The starting design is a nanobody, a single antibody domain of 125 residues, directed at SirH, a periplasmic thioredoxin of the cytochrome c maturation system in Shewanella.

Target sequence: MKSYTAKLTLLCTSLLLSCTVQAHSLQNKLYDTGETIPKPRVMTGFIEMQYARGIPEVPFMDEAGQAQTLKQHQGKLTLVNLWATWCVPCLREIPELQKLKQQFADKNIAIVPISIDEEVKDVRPFLNQHGFNNYSTWLDPNKNIEQIIPANVVPATYVFDAKGNLVGFVRGYLDWTDKEVTPYLEKLIAKYAQ

Starting nanobody: QVQLVESGGGSVQAGGSLRLSCVASGDTSSIISMGWFRQAPGKEREGVAALRVDSGSTYYADSVKGRFTVSLDNAKNTVYLQMNSLKPEDTALYYCAAVASLRTSPGGEYMMLYWGQGTQVTVSA

Structure prediction before any mutation:
């Protein structure tokens, strides 16, 4: 039972990389990231990639309807957080990500939530209804995120270096307020966003 | 993995009825919600109706409330959309969707969204 589950999990991960990320990222392998940073237990699900991967530049939409790209965060470690209004564990991350953003306000890091909701008009009313009036998010009405990374798993956080190359990710809920997250993120900033 | 296969689409005159079916296969025990979206020509895909597996709670778009009914047969892993009093504006490609709830070993809960291939519904005036 455990061995069959492990084989199925490995196959699903491999298929997701082949169908979406591999179609784009294999063409853009850039540099060897070297030795991984030792992970605290809370970061066990985080994968630091062996090779940084270039990504295509695609537009997203801010809540004012203006086109936005990840290029505006060049120079910083960028955490792209994929979420959806129908995703219960995503909602648990919202207050934790707000706290993390405040803790890192003076650091070389950007946290960029992007909703994958089909009906983008419902996102802001949903956030306000749940008491998240001060939580900002990008929107993706044209589904452009799928050109960069898999978008069928939420929550998911993808980490980009200072030049906008993909260097790591975690799929699933993560307690961003865990005391060991801050020093780990500081090491990621030092390694990938000088 | 979950696979979704829709059936039951077709052409009807306004005021008519259709019943769509969507059969789920694969790791169906992880499914927590199933529902229907639709996409009319030149329009964005929109939610139509959804059902939570654990509670049976249902959700409907305002445009279909009172005319459409979503239901689930757990034994057959099948969600249905009963569409009554059909209007020409209901013409669309109808997609089944399912949300699965999963977790990693360290307690990382996540959700996956699965789509069917769609079934066409055409309502003539």
């Amino acid at each position: 039972m455990k061995s069959y589950t492990a084989k199925l999990t490995l196959l699903c991960t491999s298929l997701l990389l082949s169908c979406t990320v591999q179609a784009h990222s294999l063409q853009n392998k850039l540099y060897d990231t070297g030795e991984t940073i030792p992970k605290p237990r809370v970061m066990t699900g985080f994968i630091e990639m062996q090779y940084a991967r270039g990504i295509p530049e695609v537009p997203f939409m801010d809540e004012a309807g203006q086109a936005q790209t990840l290029k505006q965060h060049q120079g910083k470690l960028t955490l792209v957080n994929l979420w959806a209004t129908w995703c219960v564990p995503c909602l648990r991350e919202i207050p934790e990500l707000q706290k993390l953003k405040q803790q890192f306000a003076d650091k070389n890091i950007a946290i960029v939530p992007i909703s994958i909701d089909e009906e983008v008009k419902d996102v802001r009313p949903f956030l306000n209804q749940h008491g998240f009036n001060n939580y900002s998010t990008w929107l993706d009405p044209n589904k452009n995120i799928e050109q960069i990374i898999p978008a069928n798993v939420v929550p998911a956080t993808y980490v980009f270096d200072a030049k906008g190359n993909l260097v790591g990710f975690v799929r699933g809920y993560l307690d961003w307020t865990d005391k060991e997250v801050t020093p780990y993120l500081e090491k990621l900033i030092a390694k990938y966003a000088q | 993995q979950v696979q979704l296969v829709e059936s039951g689409g077709g052409s009807v005159q306004a005021g008519g009825s259709l019943r769509l079916s969507c059969v789920a296969s694969g790791d169906t025990s992880s499914i927590i919600s199933m529902g229907w979206f639709r996409q009319a020509p030149g329009k964005e895909r929109e939610g139509v109706a959804a059902l939570r597996v654990d509670s049976g709670s249902t959700y409907y778009a305002d445009s279909v409330k009172g005319r459409f009914t979503v239901s689930l047969d757990n034994a057959k892993n099948t969600v249905y959309l009963q569409m009554n009093s059909l209007k020409p504006e209901d013409t669309a490609l109808y997609y089944c969707a399912a949300v699965a709830s999963l977790r990693t070993s360290p307690g990382g809960e996540y959700m996956m969204l699965y789509w069917g291939q769609g079934t066409q519904v055409t309502v003539s005036a």

Numbering runs sequentially along each chain and follows no antibody scheme. All structures and binding effects here are predictions from modelled interfaces, not measurements.

The nanobody sits on the target mainly through its CDR3 loop. Its Met111 lies against the target's Trp86, Cys87, Val88 and Pro89, while its Val99 and Leu113 also touch Trp86, and its Tyr110 and Met112 rest on the target's Val153. Backbone hydrogen bonds join the binder's Glu109, Met111 and Leu113 to the target's Tyr173, Val154 and Asn152, respectively, and Glu109 forms a salt bridge with the target's Arg92. In the framework, Phe37 and Trp115 meet the target's Glu118, and Glu46 sits near the like-charged Glu119 of the target.

## Variant 1: M111T

The M111T change seems to hurt predicted binding badly. The binder's methionine spreads over the target's Trp86 to Pro89 segment and pairs its backbone with Val154. With threonine, no reliable placement of the nanobody emerges. A short, branched side chain probably cannot cover that largely hydrophobic surface, so Met111 stays.

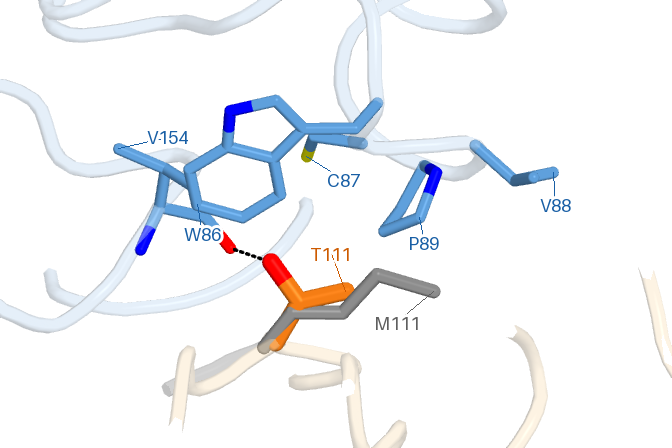
M111T is shown with the old side chain in gray, the new in orange, and the target's Trp86, Cys87, Val88, Pro89 and Val154 in blue. In every panel, a dashed line is a polar contact in that particular model; the description keeps to bonds found in a majority of the models.

## Variant 2: Y110N

The complex bearing Y110N is predicted to be far looser than the starting one. The binder's Tyr110 leans on the target's Val153, whereas the asparagine variant has no dependable pose to inspect. One possible reason is that a polar amide is poorly accommodated beside a nonpolar patch. The mutation is dropped.

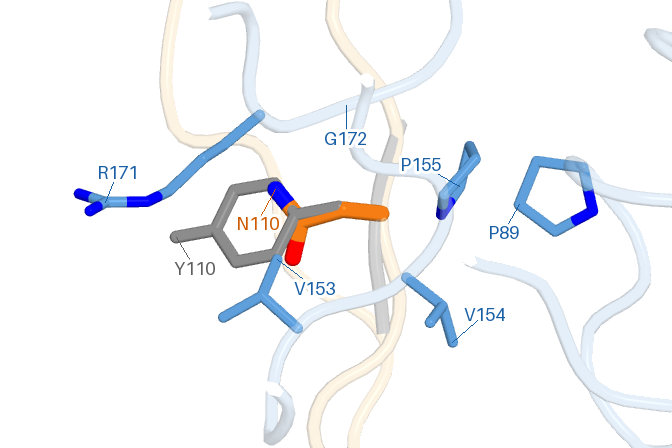
Y110N is shown near the target's Pro89, Val153, Val154, Pro155, Arg171 and Gly172.

## Variant 3: L113Y

Consider L113Y, which worsens predicted binding. Like leucine, tyrosine at this CDR3 position touches the target's Trp86 and keeps the backbone hydrogen bond to Asn152. The contacts therefore do not explain the decline, though the larger, stiffer ring may fit less comfortably. The starting design remains the best so far.

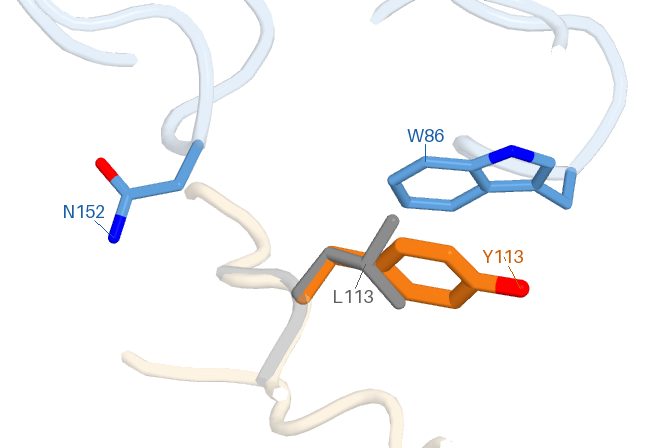
L113Y is shown beside the target's Trp86 and Asn152.

## Variant 4: V99T

The V99T change seems to hurt greatly in the prediction. Threonine still meets the target's Trp86, as valine does, but the binder's Met111 loses touch with the target's Val88. The two side chains are nearly the same shape, with a hydroxyl replacing a methyl, which suggests that polarity against the tryptophan ring is the problem. Val99 is retained.

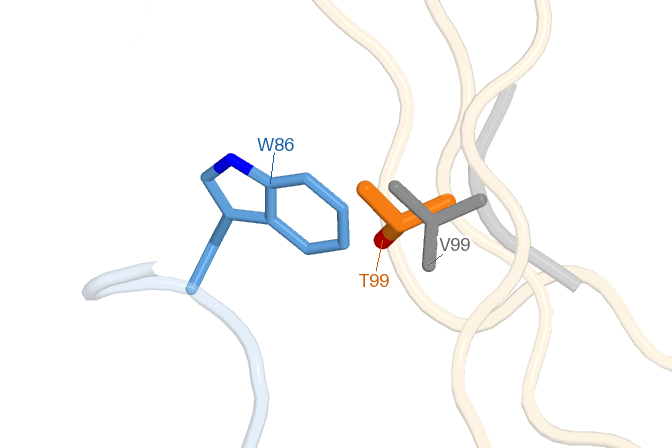
V99T is shown against the target's Trp86.

## Variant 5: M112K

The complex with M112K is predicted to be tighter than the starting one. Methionine here contacts the target's Val153, and lysine contacts both Val153 and Asn152. Lysine's long, flexible hydrocarbon stem can plausibly lie along these residues while its charged tip stays in water. This becomes the best design so far, and Lys112 is carried forward.

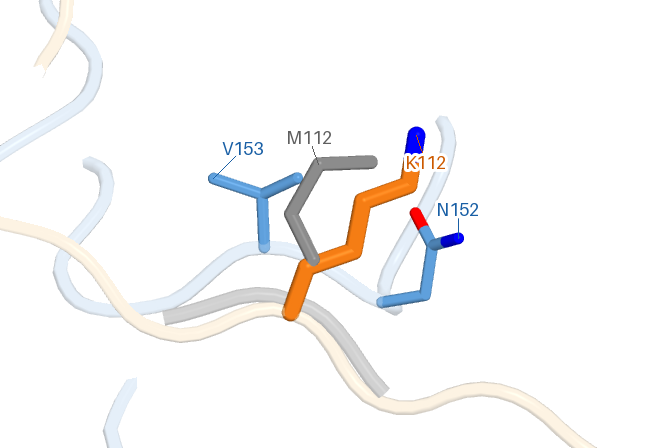
M112K is shown alongside the target's Asn152 and Val153.

## Variant 6: L113Y with Lys112 in place

Consider L113Y on this new background, where it sharply worsens predicted binding. Tyrosine again preserves leucine's contacts with the target's Trp86 and Asn152. However, a salt bridge that the best design so far makes between framework Arg45 and the target's Glu118 disappears. The ring may disturb how the rest of the nanobody settles. Leu113 stays.

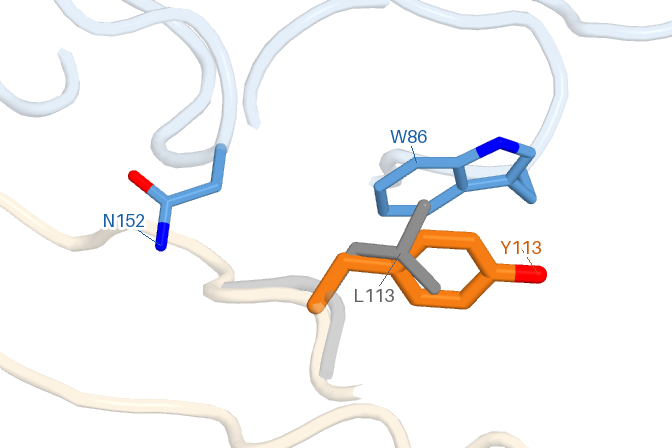
L113Y is shown in the Lys112 design, next to the target's Trp86 and Asn152.

## Variant 7: M111I

The M111I change seems to do heavy damage to predicted binding. Isoleucine keeps the contact with the target's Trp86 and the backbone bond to Val154, but gives up Cys87, Val88 and Pro89. The nanobody shifts, and its Phe37, Arg45 and Glu46 lose their contacts with the target's Glu118 and Glu119.

Isoleucine is hydrophobic, but like threonine it branches next to the backbone. The site thus appears to need methionine's reach and flexibility, and Met111 is kept.

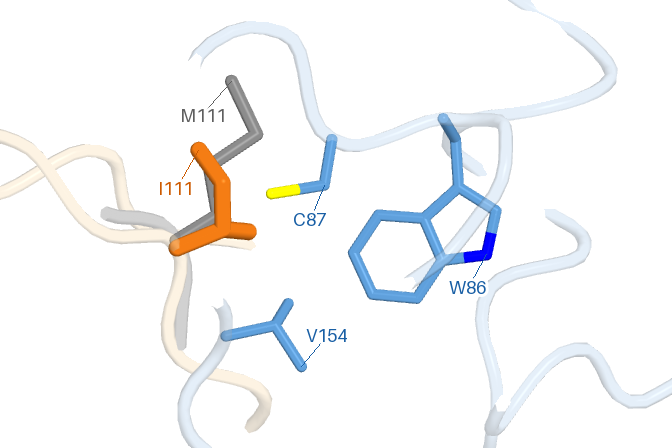
M111I is shown with the target's Trp86, Cys87 and Val154, with the old binder laid onto the new pose.

## Variant 8: K112S

The K112S complex is predicted to be looser than that of the best design so far. Serine trades lysine's packing against the target's Asn152 and Val153 for a hydrogen bond to the Asn152 backbone. Meanwhile, the binder's Leu113 loses its own backbone bond to Asn152, and its Phe37 and Glu46 lose contact with the target's Glu118 and Glu119. The new bond apparently cannot make up for a long side chain, so lysine remains.

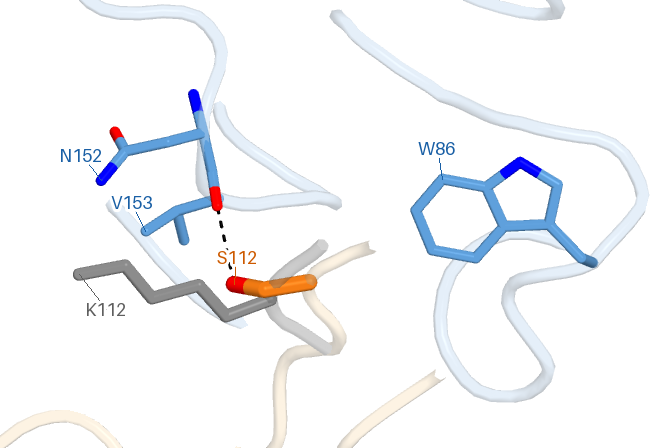
K112S is shown near the target's Trp86, Asn152 and Val153.

## Variant 9: Y110A

Consider Y110A, which improves predicted binding. Tyrosine presses on the target's Val153, while alanine only grazes Pro89, Val153, Val154, Pro155 and Gly172. Elsewhere, the binder's Thr104 gains a hydrogen bond to the backbone of the target's Arg171, and its Leu113 loses the backbone bond to Asn152.

Removing the ring may let CDR3 settle toward Arg171, and a methyl group, unlike the asparagine tried earlier, brings no polar atoms to this nonpolar spot. The best design so far now carries Ala110 and Lys112.

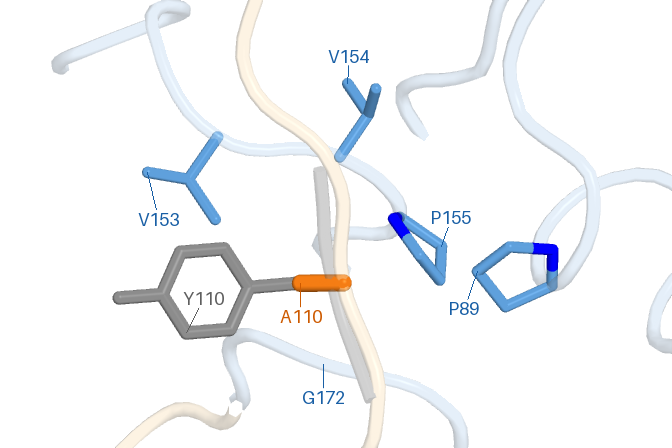
Y110A is shown among the target's Pro89, Val153, Val154, Pro155 and Gly172.

## Variant 10: A110F

The A110F change seems to hurt predicted binding. Phenylalanine replaces alanine's light contacts with packing on the target's Val153 and restores the backbone bond between the binder's Leu113 and the target's Asn152. The binder's Thr104, though, loses both its hydrogen bond and its packing with the target's Arg171. This near reversal of the previous variant suggests that the ring's bulk, more than tyrosine's hydroxyl, is the obstacle. Alanine stays.

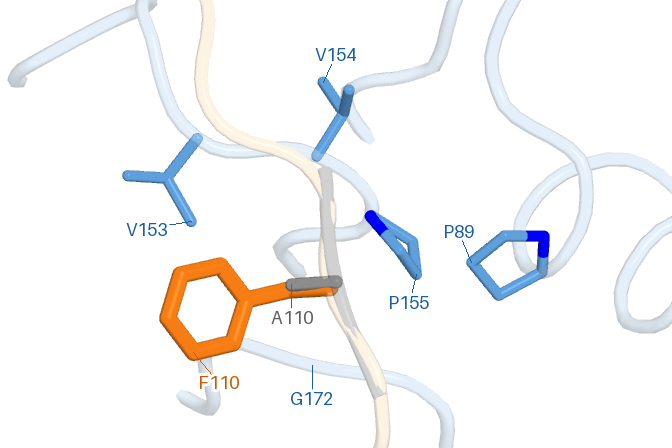
A110F is shown with the target's Pro89, Val153, Val154, Pro155 and Gly172.

## Variant 11: V99W

The complex bearing V99W is likely, by prediction, about as tight as that of the best design so far. Tryptophan takes over valine's contact with the target's Trp86, and the binder's Met111 loses the target's Val88. That same loss accompanied V99T, so it is unlikely to explain threonine's penalty alone. Position 99 seems more sensitive to a hydroxyl than to size, although the backgrounds differ. Without a gain, valine is kept.

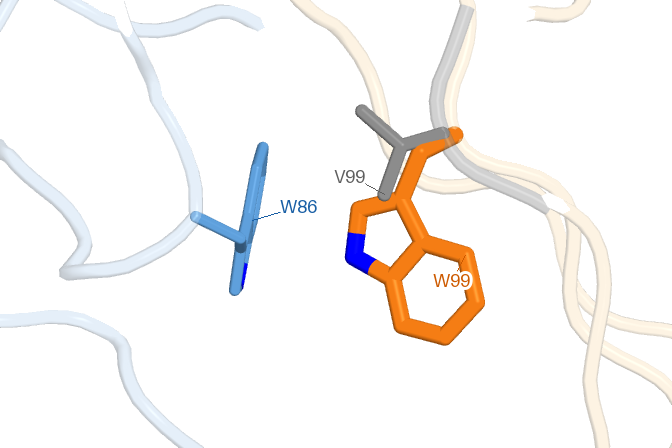
V99W is shown against the target's Trp86.

## Variant 12: E109M

Consider E109M, which leaves predicted binding about where it was. Methionine preserves glutamate's packing on the target's Pro89 and its backbone bond to Tyr173, but cannot form the salt bridge with Arg92. That charge pair may contribute little overall, as is common when salt bridges compete with water. Glu109 remains.

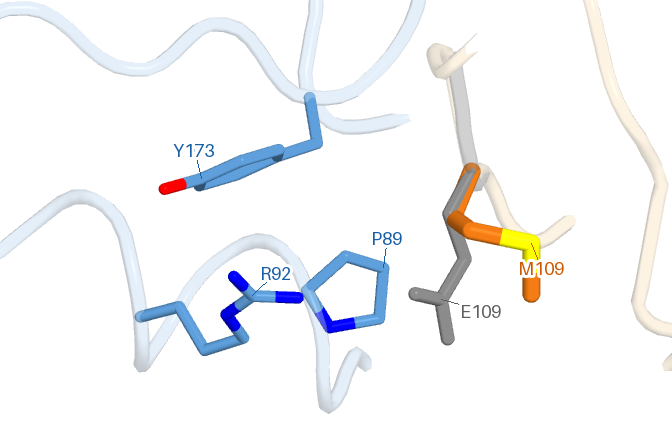
E109M is shown beside the target's Pro89, Arg92 and Tyr173.

## Variant 13: P106G

The P106G change seems to do little to predicted binding. The binder's proline rests on the target's Thr44, whereas glycine merely brushes Gly45. Neither that packing nor proline's stiffening of CDR3 appears essential. The mutation is not adopted.

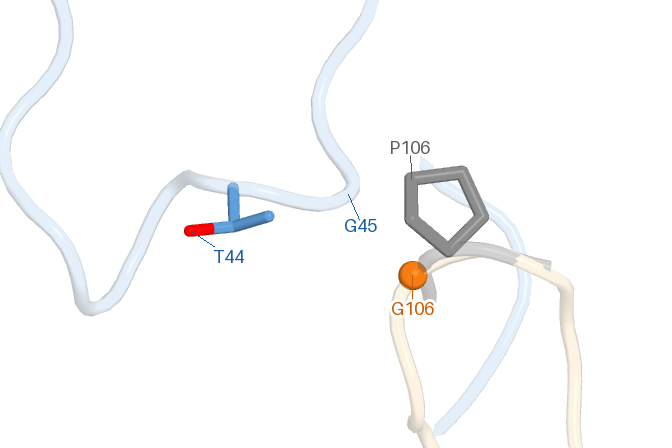
P106G is shown near the target's Thr44 and Gly45.

## Variant 14: G108D

The G108D complex is predicted to be much looser than that of the best design so far. The binder's glycine lies lightly against the target's Gly172 and Tyr173. With aspartate, the nanobody takes a different pose, and residue 108 ends up skimming the target's Gln22 and Ser25. The original site probably cannot accommodate a carboxylate so close to the target's strand. Gly108 stays.

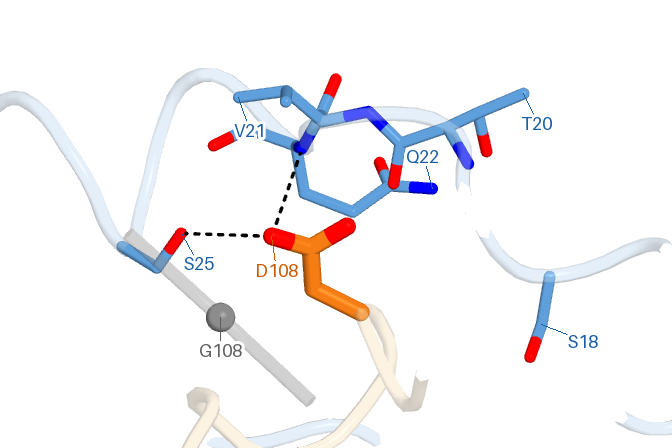
G108D is shown near the target's Ser18, Thr20, Val21, Gln22 and Ser25, with the old binder laid onto the new pose.

## Variant 15: G108A

Consider G108A, which leaves predicted binding essentially unchanged. Where glycine just reaches the target's Gly172 and Tyr173, alanine's methyl sits against Gly172. The position evidently does not require glycine, which points to aspartate's charge or extra size as its likely fault. Alanine offers no clear advantage and is not carried forward.

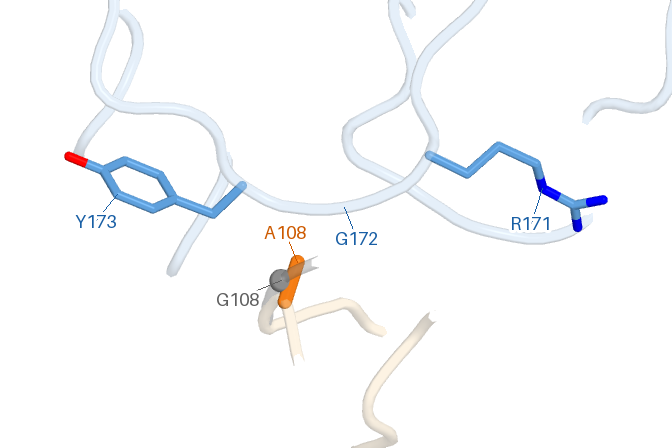
G108A is shown beside the target's Arg171, Gly172 and Tyr173.

## Variant 16: L102V

The L102V change seems to make no real difference to predicted binding. Leucine and valine at this CDR3 position each make only glancing contact with the target's Val153, so shortening the side chain probably costs little. Leu102 is retained.

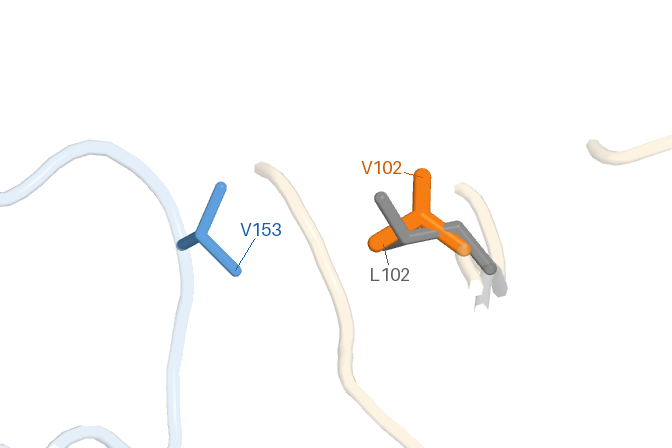
L102V is shown near the target's Val153.

## Variant 17: K112Y

The complex with K112Y is predicted to be far looser than that of the best design so far. Tyrosine touches the target's Asn152 and Val153 just as lysine does, so the contacts leave the drop unexplained. Lost flexibility, lost positive charge or added bulk could each contribute. Lys112 stays.

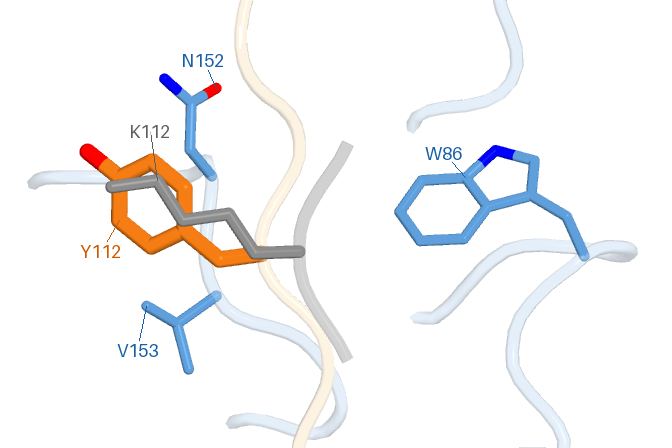
K112Y is shown with the target's Trp86, Asn152 and Val153.

## The resulting design

The best design overall is Y110A+M112K. It is predicted to bind far better than the starting nanobody, and its interface is modelled with confidence.

Final nanobody: QVQLVESGGGSVQAGGSLRLSCVASGDTSSIISMGWFRQAPGKEREGVAALRVDSGSTYYADSVKGRFTVSLDNAKNTVYLQMNSLKPEDTALYYCAAVASLRTSPGGEAMKLYWGQGTQVTVSA

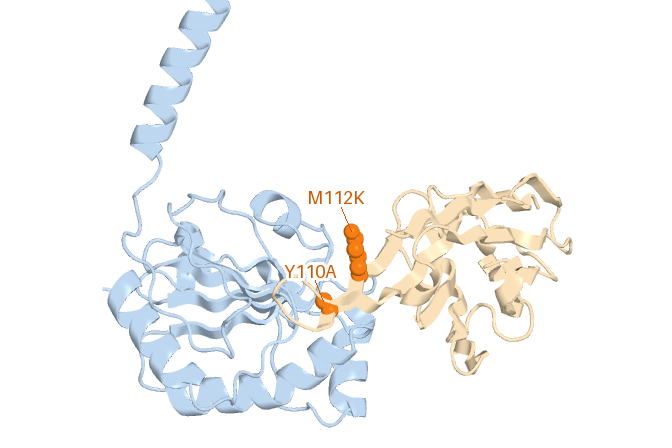
The whole final complex is shown with the target in pale blue, the binder in pale orange, and the side chains of Y110A+M112K as orange spheres.

## What this target wants from a binder

The predictions favor a CDR3 that covers the target's Trp86 to Pro89 segment while pairing its backbone with Val154 and Tyr173. The binder's Met111 is central, and its long, unbranched side chain outperforms both threonine and isoleucine. Around the target's Trp86, the binder does best with leucine rather than tyrosine at 113 and a hydrophobic residue at 99, where valine and tryptophan both serve.

The favored residue at binder position 110 is small and nonpolar, apparently allowing the binder's Thr104 to reach the target's Arg171. At 112, it is a long, flexible lysine lying along the target's Asn152 and Val153. Position 108 accepts glycine or alanine, while 102, 106 and 109 each tolerate the one replacement tried.

The predictions argue against threonine at binder position 99, aspartate at 108, asparagine or an aromatic ring at 110, short branched side chains at 111, serine at 112, and tyrosine at either 112 or 113.